# Refining a Minibinder Against an ATP-Binding Cassette Domain

The surface covered here mixes two characters. One part is greasy, built from aromatic, methionine and leucine side chains with acidic residues close by. The other is polar and largely basic, rich in arginine, lysine and histidine. It belongs to an ATP-binding cassette domain-containing protein from Alphaproteobacteria, a member of a family that binds and hydrolyzes ATP.

Target sequence: MTSLLEIDNLTGGYRDTHVLFNVSARIEAGSVLGVFGRNGVGKTTLARLVQGSLITGAGDIRLEGHSVASRPSHARRKRGIGYMPQTSMVFDDLTVRENLTLGSNREGPERYFDRFPRLAERLDQPAGTMSGGERKILAFVRAMIEDTKVIVLDEPSEGVQPENIAHMAECLMDRAKAGAGILLCEQNLSFLTGISDWYLGLDAGTVVLDKPANEVSIERLRSILSL

The binder is an 82-residue helical minibinder.

Starting binder sequence: FEGIEGLSEEIREAAKLIDKLTKQWKERGEVDLDILYKARRLLMEGVKEDPVIAKALKKAPPEFLLDLLVDTVEKYIKEAKQ

In silico complex, binder last:
């Protein structure tokens, strides 16, 4: 197996309730796995099981062939699993500049300022004074500058203007070209279809589609979302 | 994290609590919030000369606080080894 990230028969969820059942998926280095489905079908649960904030009930998750399923989120991040949660993780009392200095950064944030000039213009502004979409962009850039092997993103486009969604797509494609694996959880089909190499469709916690992107029409994706 | 020399008492104690929290997560999939917030309080005292980290620790939501605690302790261990 040459996959960067392997998810094998993953079952898990919350405390005494499983949300995902026997989910298998693979992410190759340099590729984008688009995970899609309606709200409540298990996208966030999958992201959190891979990231490590939820306990794996059964199955395994391997990074470069090594199991991480028994490791907490900070240990997985140290091994190269980055994460942008659905709830933007920015520190409202810190400035934009200060938010960009936190974490295990391997890149400077300046490389993202051409695509997101509002961040550069507001470096000394407290993050809490920015709109929800602007805070999402800050959170996205924070995830990008960690430069991890695998990047898990949970609905990064929510509340973001289309121009900035396009710039997010460009950043993710650049990261994939550099060898990263991307797990993109979304219901925004134009965003998903613009960058995904493979689709994993979820419904009721199970896989209902598992195919290369070039074998799946947008009409097929829409029909699954209307389930 | 235990046994690392060159750390302040507060950081050393926070590191012990972080080890306990990590063990709880591995065993049960959850962490004791009282212990989590005690670790935060100790670490904030231990890093009071770094106002950016102290502010981040104060405001971090619980679901991300453990990661930030670990990151902070690892930074100080790395600096103590130099």
């Amino acid at each position: 197996m040459t996959s960067l990230l392997e998810i094998d028969n993953l079952t898990g969820g919350y405390r005494d309730t499983h949300v995902l059942f026997n989910v298998s998926a693979r992410i190759e280095a340099g590729s984008v796995l688009g995970v899609f489905g309606r709200n409540g079908v298990g996208k966030t649960t999958l992201a959190r099981l891979v990231q490590g904030s939820l306990i794996t009930g059964a199955g395994d998750i391997r990074l470069e062939g090594h199991s991480v399923a028994s490791r907490p989120s900070h240990a997985r991040r140290k091994r190269g699993i980055g994460y942008m949660p659905q709830t933007s993780m920015v520190f409202d009392d810190l400035t934009v500049r200060e938010n960009l200095t936190l974490g295990s950064n391997r890149e400077g944030p300046e490389r993202y300022f051409d695509r997101f000039p509002r961040l550069a213009e507001r470096l000394d502004q407290p993050a809490g004074t920015m709109s929800g979409g602007e805070r999402k962009i800050l959170a996205f850039v924070r995830a990008m500058i960690e430069d991890t092997k695998v990047i898990v993103l949970d609905e990064p486009s929510e509340g973001v203007q289309p121009e900035n969604i396009a710039h997010m797509a460009e950043c993710l494609m650049d990261r994939a070209k550099a060898g990263a694996g991307i797990l993109l959880c979304e219901q925004n089909l134009s965003f998903l279809t613009g960058i995904s190499d493979w689709y994993l469709g979820l419904d009721a916690g199970t896989v209902v589609l598992d195919k290369p992107a070039n074998e799946v029409s947008i009409e097929r994706l829409r029909s699954i979302l209307s389930l | 994290f235990e046994g690392i020399e060159g750390l302040s008492e507060e950081i050393r104690e926070a590191a012990k609590l972080i080890d306990k929290l990590t063990k709880q997560w591995k065993e049960r999939g959850e962490v004791d919030l009282d212990i989590l917030y005690k670790a935060r309080r100790l670490l904030m005292e231990g890093v009071k000369e770094d106002p950016v980290i102290a502010k981040a620790l104060k405001k971090a939501p619980p679901e991300f606080l453990l990661d930030l605690l670990v990151d902070t302790v690892e930074k100080y261990i790395k600096e103590a080894k130099q």

In the starting model, binder helix 1 set W25 against target residues I55, S70, R71 and P72, while T22 hydrogen-bonded to H74. Helix 3 and the loop after it covered the greasy part: A56 and A60 met F91, F64 met P85 and M89, and K59 formed a salt bridge with D93. Helix 4 faced the basic part, pairing D71 with R77 and E74 with K78.

Every structure and every effect on binding described below comes from a structure prediction model, not a laboratory test, so whether any of these designs really binds is unknown. Each design was compared with the parent, meaning the best version so far.

## 1. A60->M and D71->Q

This design changed A60, in the loop after helix 3, and D71, on helix 4. Per the model, the pair probably left recognition of the target about as it was, and the parent was kept. M60 reached the target's M89 as well as F91. Q71 still packed on R77 but gave up D71's salt bridge, which the binder's D67 took over while losing its hydrogen bonds to S73 and H74. Gains and losses may simply have offset each other.

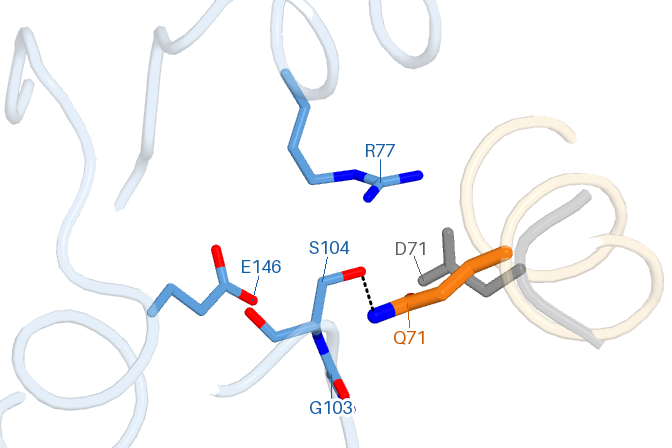
Close-up of D71->Q, with the old side chain gray, the new one orange and target residues R77, G103, S104 and E146 blue. Here and below, any dashes link polar atoms that lie close in one sampled model; a bond that most other predictions lack is treated as absent in the text.

## 2. A56->G and A60->S

Both edits fell where helix 3 runs into its loop. Should the binder carry them, its affinity for the target would be expected to fall sharply, so neither was carried forward. In the parent, A56 packed on the target's F91 and L102, and A60 on F91. The new contacts could not be placed reliably. Glycine has no side chain to offer those greasy residues, a probable part of the loss.

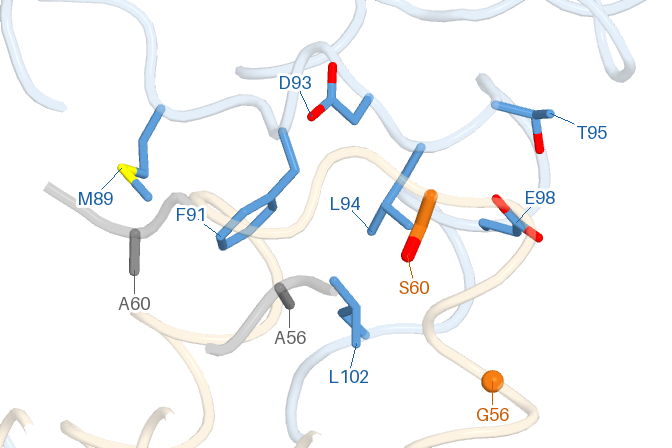
Close-up of A56->G and A60->S, laid onto the earlier design's pose, near target residues F91 and L102.

## 3. K59->L and D71->E

One edit sat near the end of helix 3, the other on helix 4. When introduced into this binder, they were predicted to impair binding to the target, and the parent stood. K59 had formed a salt bridge with the target's D93, and D71 one with R77. Glutamate keeps the negative charge at 71, whereas leucine removes the positive charge at 59, so K59->L may have cost more. The two were not separated, and the new pose was uncertain.

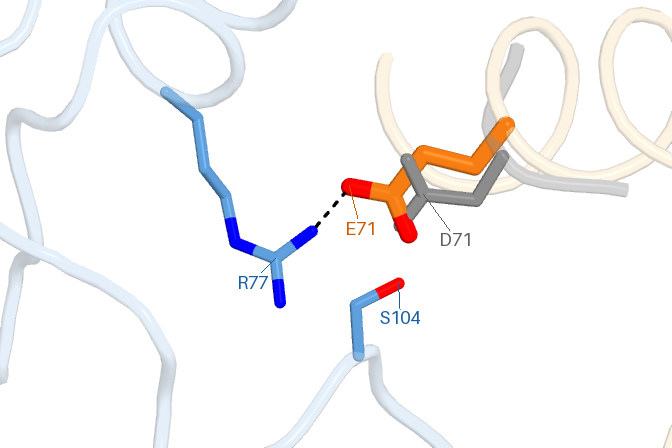
Close-up of D71->E beside target residues R77 and S104.

## 4. K59->L and E74->K

This design paired the same helix 3 edit with a charge reversal on helix 4. Carrying both, the binder was, in relation to the parent, predicted to be severely impaired in binding, and the parent was retained. E74 had formed a salt bridge with the target's K78. Lysine there sets like charge against like, a plausible contributor alongside the lost K59 pairing with D93. The model gave no dependable replacement contacts.

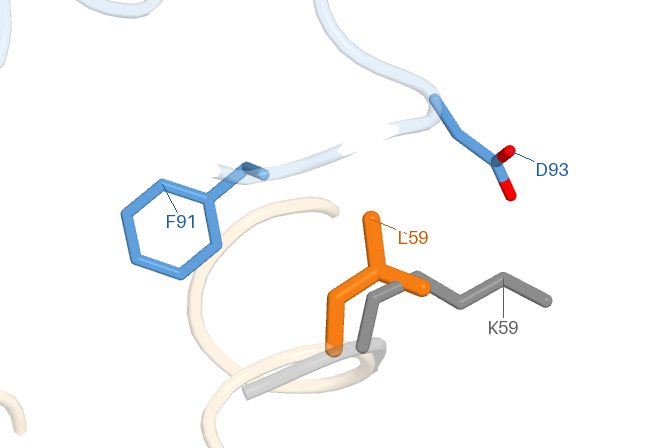
Close-up of K59->L beside target residues F91 and D93.

## 5. K55->P and F64->E

These edits touched helix 3 and the loop leading into helix 4. Per the model, they probably impaired recognition of the target badly, and the parent did not change. K55 had packed on the target's L94, and F64 on P85 and M89. Glutamate brings charge to a spot where an aromatic ring met greasy residues, which probably hurt. The share due to proline, a poor fit within a helix, cannot be told apart.

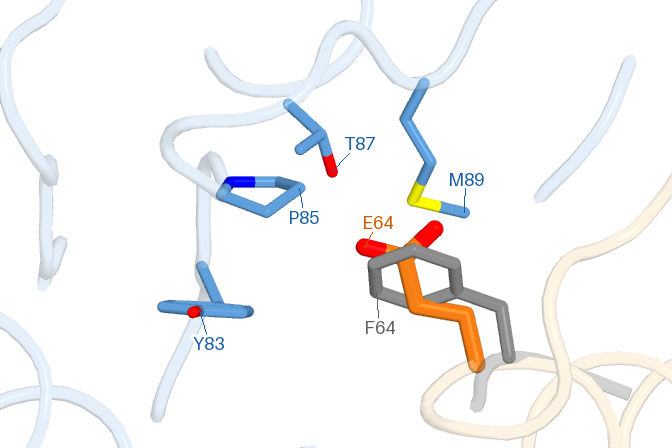
Close-up of F64->E among target residues Y83, P85, T87 and M89.

## 6. A56->S and L68->V

The first edit was on helix 3, the second on helix 4. Should the binder carry both, its affinity for the target would be predicted to fall, and the parent remained in place. A56 had packed on the target's F91 and L102, while L68 only grazed F91. Serine adds polarity in greasy surroundings, which may explain part of the drop. Neither new side chain was placed with certainty.

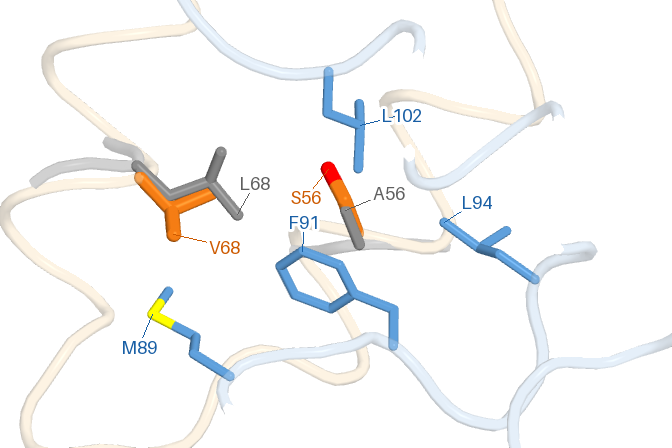
Close-up of A56->S and L68->V near target residues F91 and L102.

## 7. P61->I and F64->Y

Both edits lay in the loop between helices 3 and 4. When introduced into this binder, they were predicted to impair binding to the target greatly, so the parent was kept. P61 had packed on the target's M89, and F64 on M89 and P85. Tyrosine keeps the ring but adds a polar hydroxyl, perhaps unwelcome there. The change at P61 could equally be responsible, and the modelled pose was too unsure to decide.

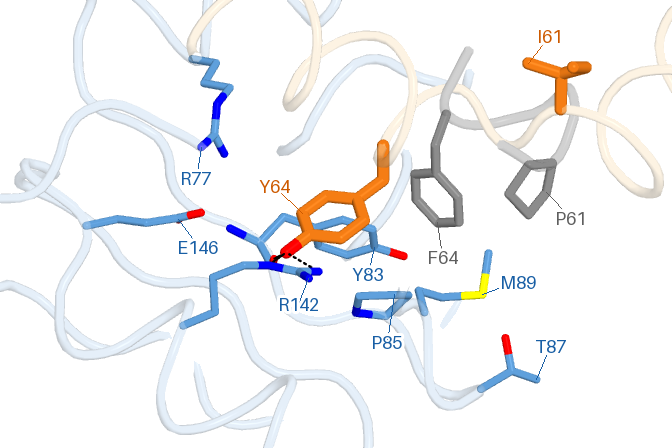
Close-up of P61->I and F64->Y near target residues Y83, P85 and M89.

## 8. K26->N and V70->D

K26 sat on helix 1 and V70 on helix 4. Carrying both edits, the binder was, in relation to the parent, predicted to be impaired in binding, and neither edit was adopted. K26 had made only slight contact with the target's S70, whereas V70 packed on H74. Swapping a greasy side chain for a charged one probably weakened that packing, though the new contacts were not clearly resolved.

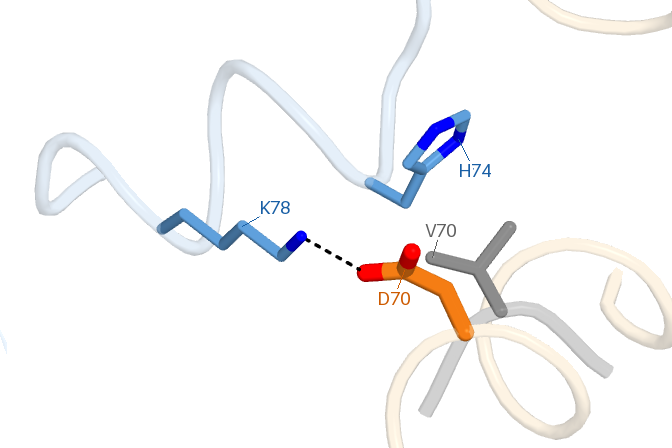
Close-up of V70->D beside target residues H74 and K78.

## 9. A60->M and F64->I

This design returned to A60->M, now joined by an edit at F64 in the same loop. Per the model, the pair probably impaired recognition of the target, and the parent held. A60->M had come out level when combined with D71->Q, which points suspicion at F64->I. Isoleucine is greasy but not aromatic, so it may have replaced F64 poorly against the target's P85 and M89. No trustworthy pose was available to check this.

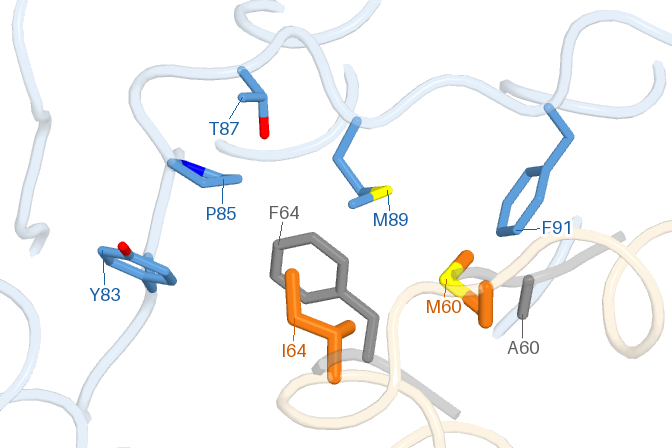
Close-up of A60->M and F64->I near target residues P85, M89 and F91.

## 10. A56->L and E74->K

The edits were on helices 3 and 4. Should the binder carry them, its affinity for the target would be expected to fall steeply, and the parent was left unchanged. A56 had packed on the target's F91 and L102, and E74 had paired with K78. Leucine is greasy but much larger than alanine, so crowding is possible. E74->K also removed a favorable charge, and the two effects cannot be divided.

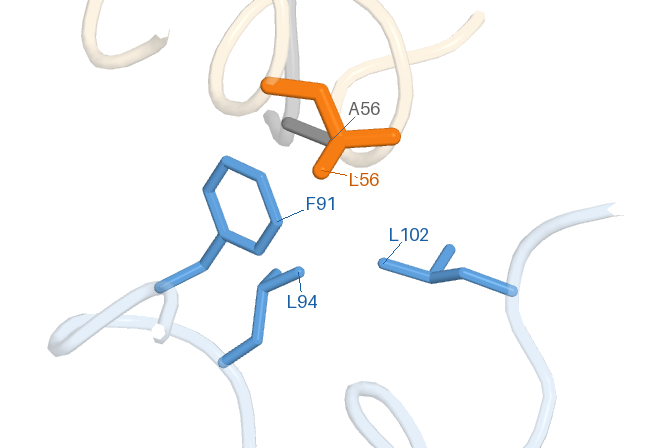
Close-up of A56->L near target residues F91, L94 and L102.

## 11. K55->L and K59->I

Two lysines on helix 3 became greasy residues. When introduced into this binder, these edits were predicted to impair binding to the target, and the parent stayed. K55 had packed on the target's L94, and K59 had formed a salt bridge with D93. Removing two positive charges near an acidic residue is a likely reason. The replacements' own contacts remained unclear.

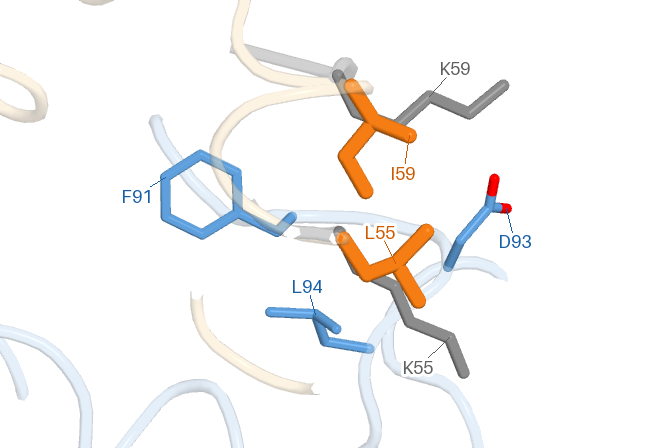
Close-up of K55->L and K59->I near target residues F91, D93 and L94.

## 12. K26->E and D71->Q

This design reversed a charge on helix 1 and brought back D71->Q on helix 4. Carrying both edits, the binder was, in relation to the parent, predicted to be improved in binding, and it became the new parent. E26 formed a salt bridge with the target's R71 and packed on P72, where K26 had only brushed S70. Q71 lost the salt bridge to R77 but packed on R77 and G103 and hydrogen-bonded to S104. D67 again picked up R77, giving up its hydrogen bonds to S73 and H74. The opposite charge facing R71 probably helped, but the edits were not tested singly.

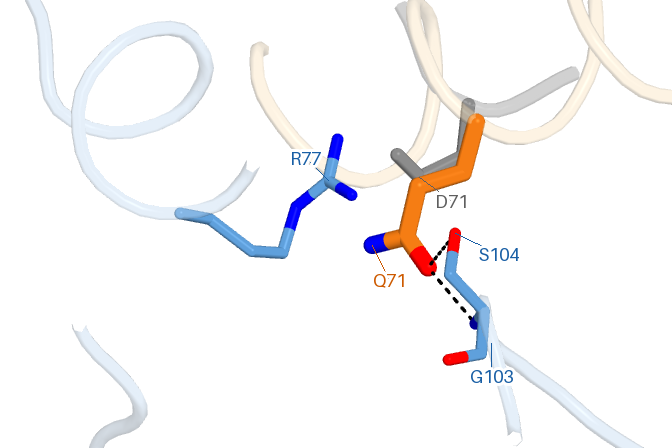
Close-up of D71->Q beside target residues R77, G103 and S104.

## 13. F64->L and E74->N

The edits fell in the loop before helix 4 and on helix 4 itself. Per the model, they probably impaired recognition of the target severely, so K26->E and D71->Q stayed without them. F64 now packed on the target's Y83, P85 and M89, and E74 still paired with K78. Asparagine has no charge to offer K78, and this may have mattered as much as losing the ring. The new pose could not settle it.

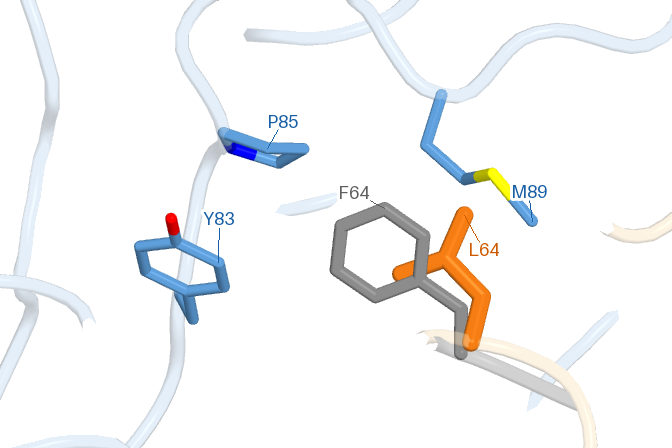
Close-up of F64->L, laid onto the earlier design's pose, near target residues Y83, P85 and M89.

## 14. R28->K and A60->M

Both edits were in loops, one after helix 1 and one after helix 3. Should the binder carry them, its affinity for the target would be predicted to rise, and both joined the parent. R28 had only skimmed the target's I55, and K28 made no lasting contact. M60 packed on M89 and F91, which A60 had barely met. F64 gained S53 and lost P85. The larger greasy side chain at 60 is the likelier source of the gain, though not a proven one.

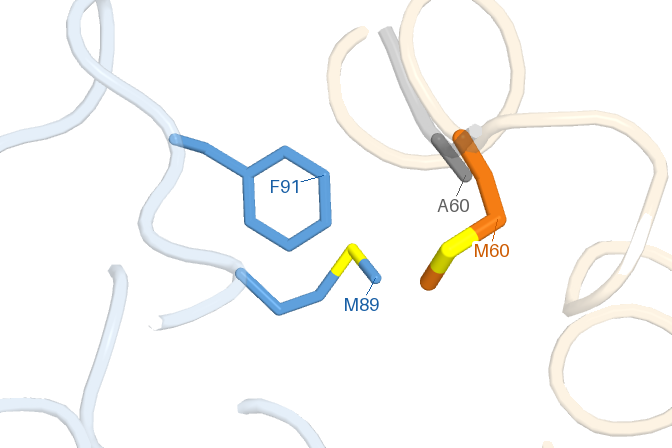
Close-up of A60->M beside target residues M89 and F91.

## 15. E63->D and F64->E

These neighbors sit in the loop before helix 4. When introduced into this binder, the edits were predicted to impair binding to the target drastically, and the parent was kept. F64 had packed on the target's S53, Y83 and M89; E64 only grazed M89. D63 kept a faint touch on R48 but lost the one on S53, and D67 no longer packed on R77. Replacing a large aromatic side chain with a charged one probably did most of the harm.

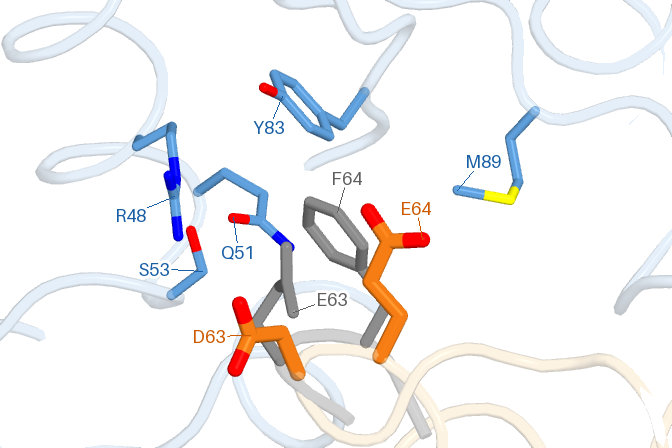
Close-up of E63->D and F64->E near target residues R48, S53, Y83 and M89.

## 16. F1->M and K55->R

One edit was at the binder's first residue, the other on helix 3. Carrying both, the binder was, in relation to the parent, predicted to be improved in binding, and both edits were carried forward. Position 1 had no steady target contact before or after. R55 kept K55's packing on the target's L94 and added a salt bridge with E98, a sensible match of opposite charges. W25 also gained packing on G52, and Q71 another hydrogen bond to S104, while K59 lost its salt bridge with D93.

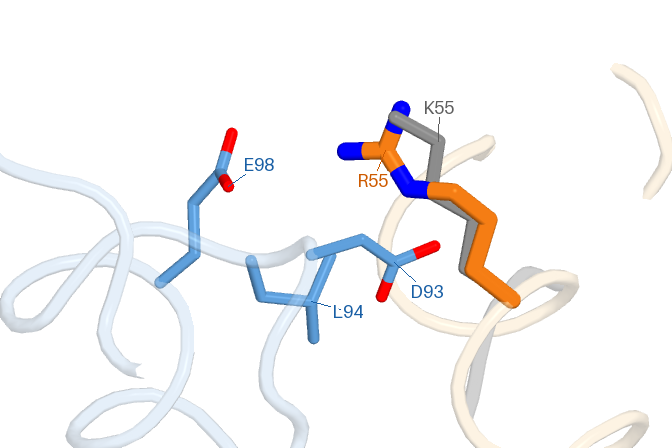
Close-up of K55->R beside target residues D93, L94 and E98.

## 17. E63->K and E74->L

The edits replaced two glutamates, one in the loop and one on helix 4. Per the model, they probably impaired recognition of the target heavily, and the parent stayed as it was. E63 had barely met the target's R48 and S53, but E74 formed salt bridges with both R77 and K78. Leucine cannot answer those positive charges, which is the likelier cause. The altered contacts were not reliably modelled.

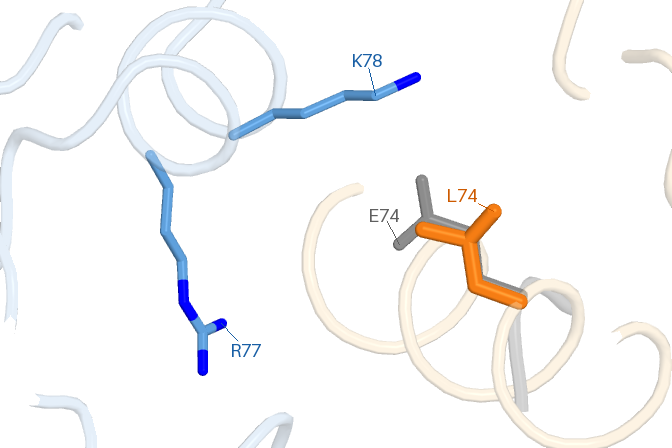
Close-up of E74->L beside target residues R77 and K78.

## 18. F64->M and L66->Y

This design changed the loop residue F64 and L66 at the start of helix 4. Should the binder carry both edits, its affinity for the target would be expected to fall far, and neither was kept. M64 held the target's Y83 and M89 but lost S53. Y66 added packing on P72 and a hydrogen bond to H74, K59 regained D93, and D67 regained S73. Against that, T22 lost its contacts with P72 and H74. Losing the ring at 64 may have outweighed the gains, but the contacts alone do not settle it.

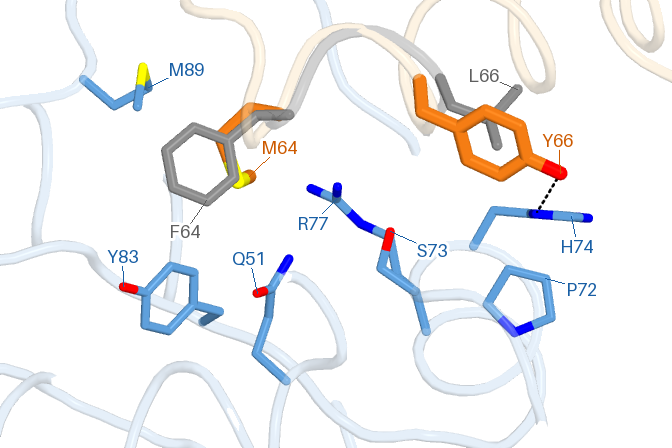
Close-up of F64->M and L66->Y near target residues S53, P72, H74, Y83 and M89.

## The final design

The best design overall was the parent from design 16, carrying F1->M, K26->E, R28->K, K55->R, A60->M and D71->Q. It was predicted to bind far better than the starting binder.

Final binder sequence: MEGIEGLSEEIREAAKLIDKLTKQWEEKGEVDLDILYKARRLLMEGVKEDPVIARALKKMPPEFLLDLLVQTVEKYIKEAKQ

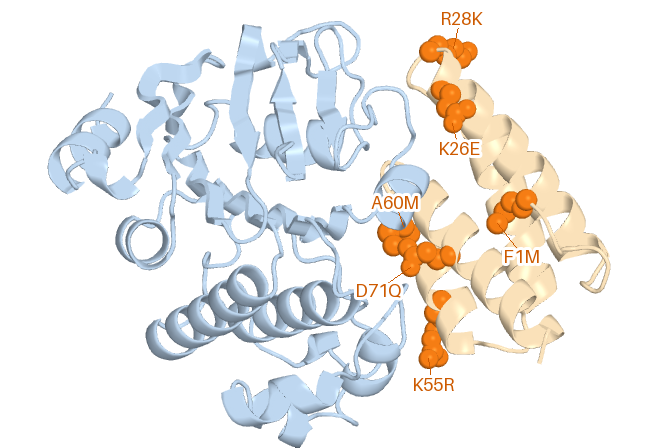
The whole final complex, with the target pale blue, the binder pale orange and the side chains that differ from the start shown as orange spheres.

## What this target wants from a binder

The predictions favor a large aromatic residue at binder position 64, facing the target's S53, Y83 and M89. Phenylalanine outranked every design with glutamate, tyrosine, isoleucine, leucine or methionine there, although each came with a second edit. Nearby, they favor small, nonpolar alanine at 56. Methionine suits 60, where it reaches M89 and F91, but its benefit depended on its partners.

On helix 4, glutamate at 74 looks important opposite R77 and K78: lysine, asparagine and leucine all accompanied large predicted losses. Glutamine at 71 works well beside R77 and S104, and V70 is best left greasy against H74.

On helix 1, W25 and T22 hold their places against the I55 to H74 stretch, and a negative charge at 26 suits R71. On helix 3, arginine at 55 suits L94 and E98, while proline and leucine fared poorly. Lysine at 59 is worth keeping, but its salt bridge with D93 is not essential, since the best design lacks it.

What the predictions disfavor is charge against the greasy patch, positive or neutral side chains at 74, and the loss of the ring at 64. Because edits were tested in pairs, these remain well-supported leads, not isolated effects.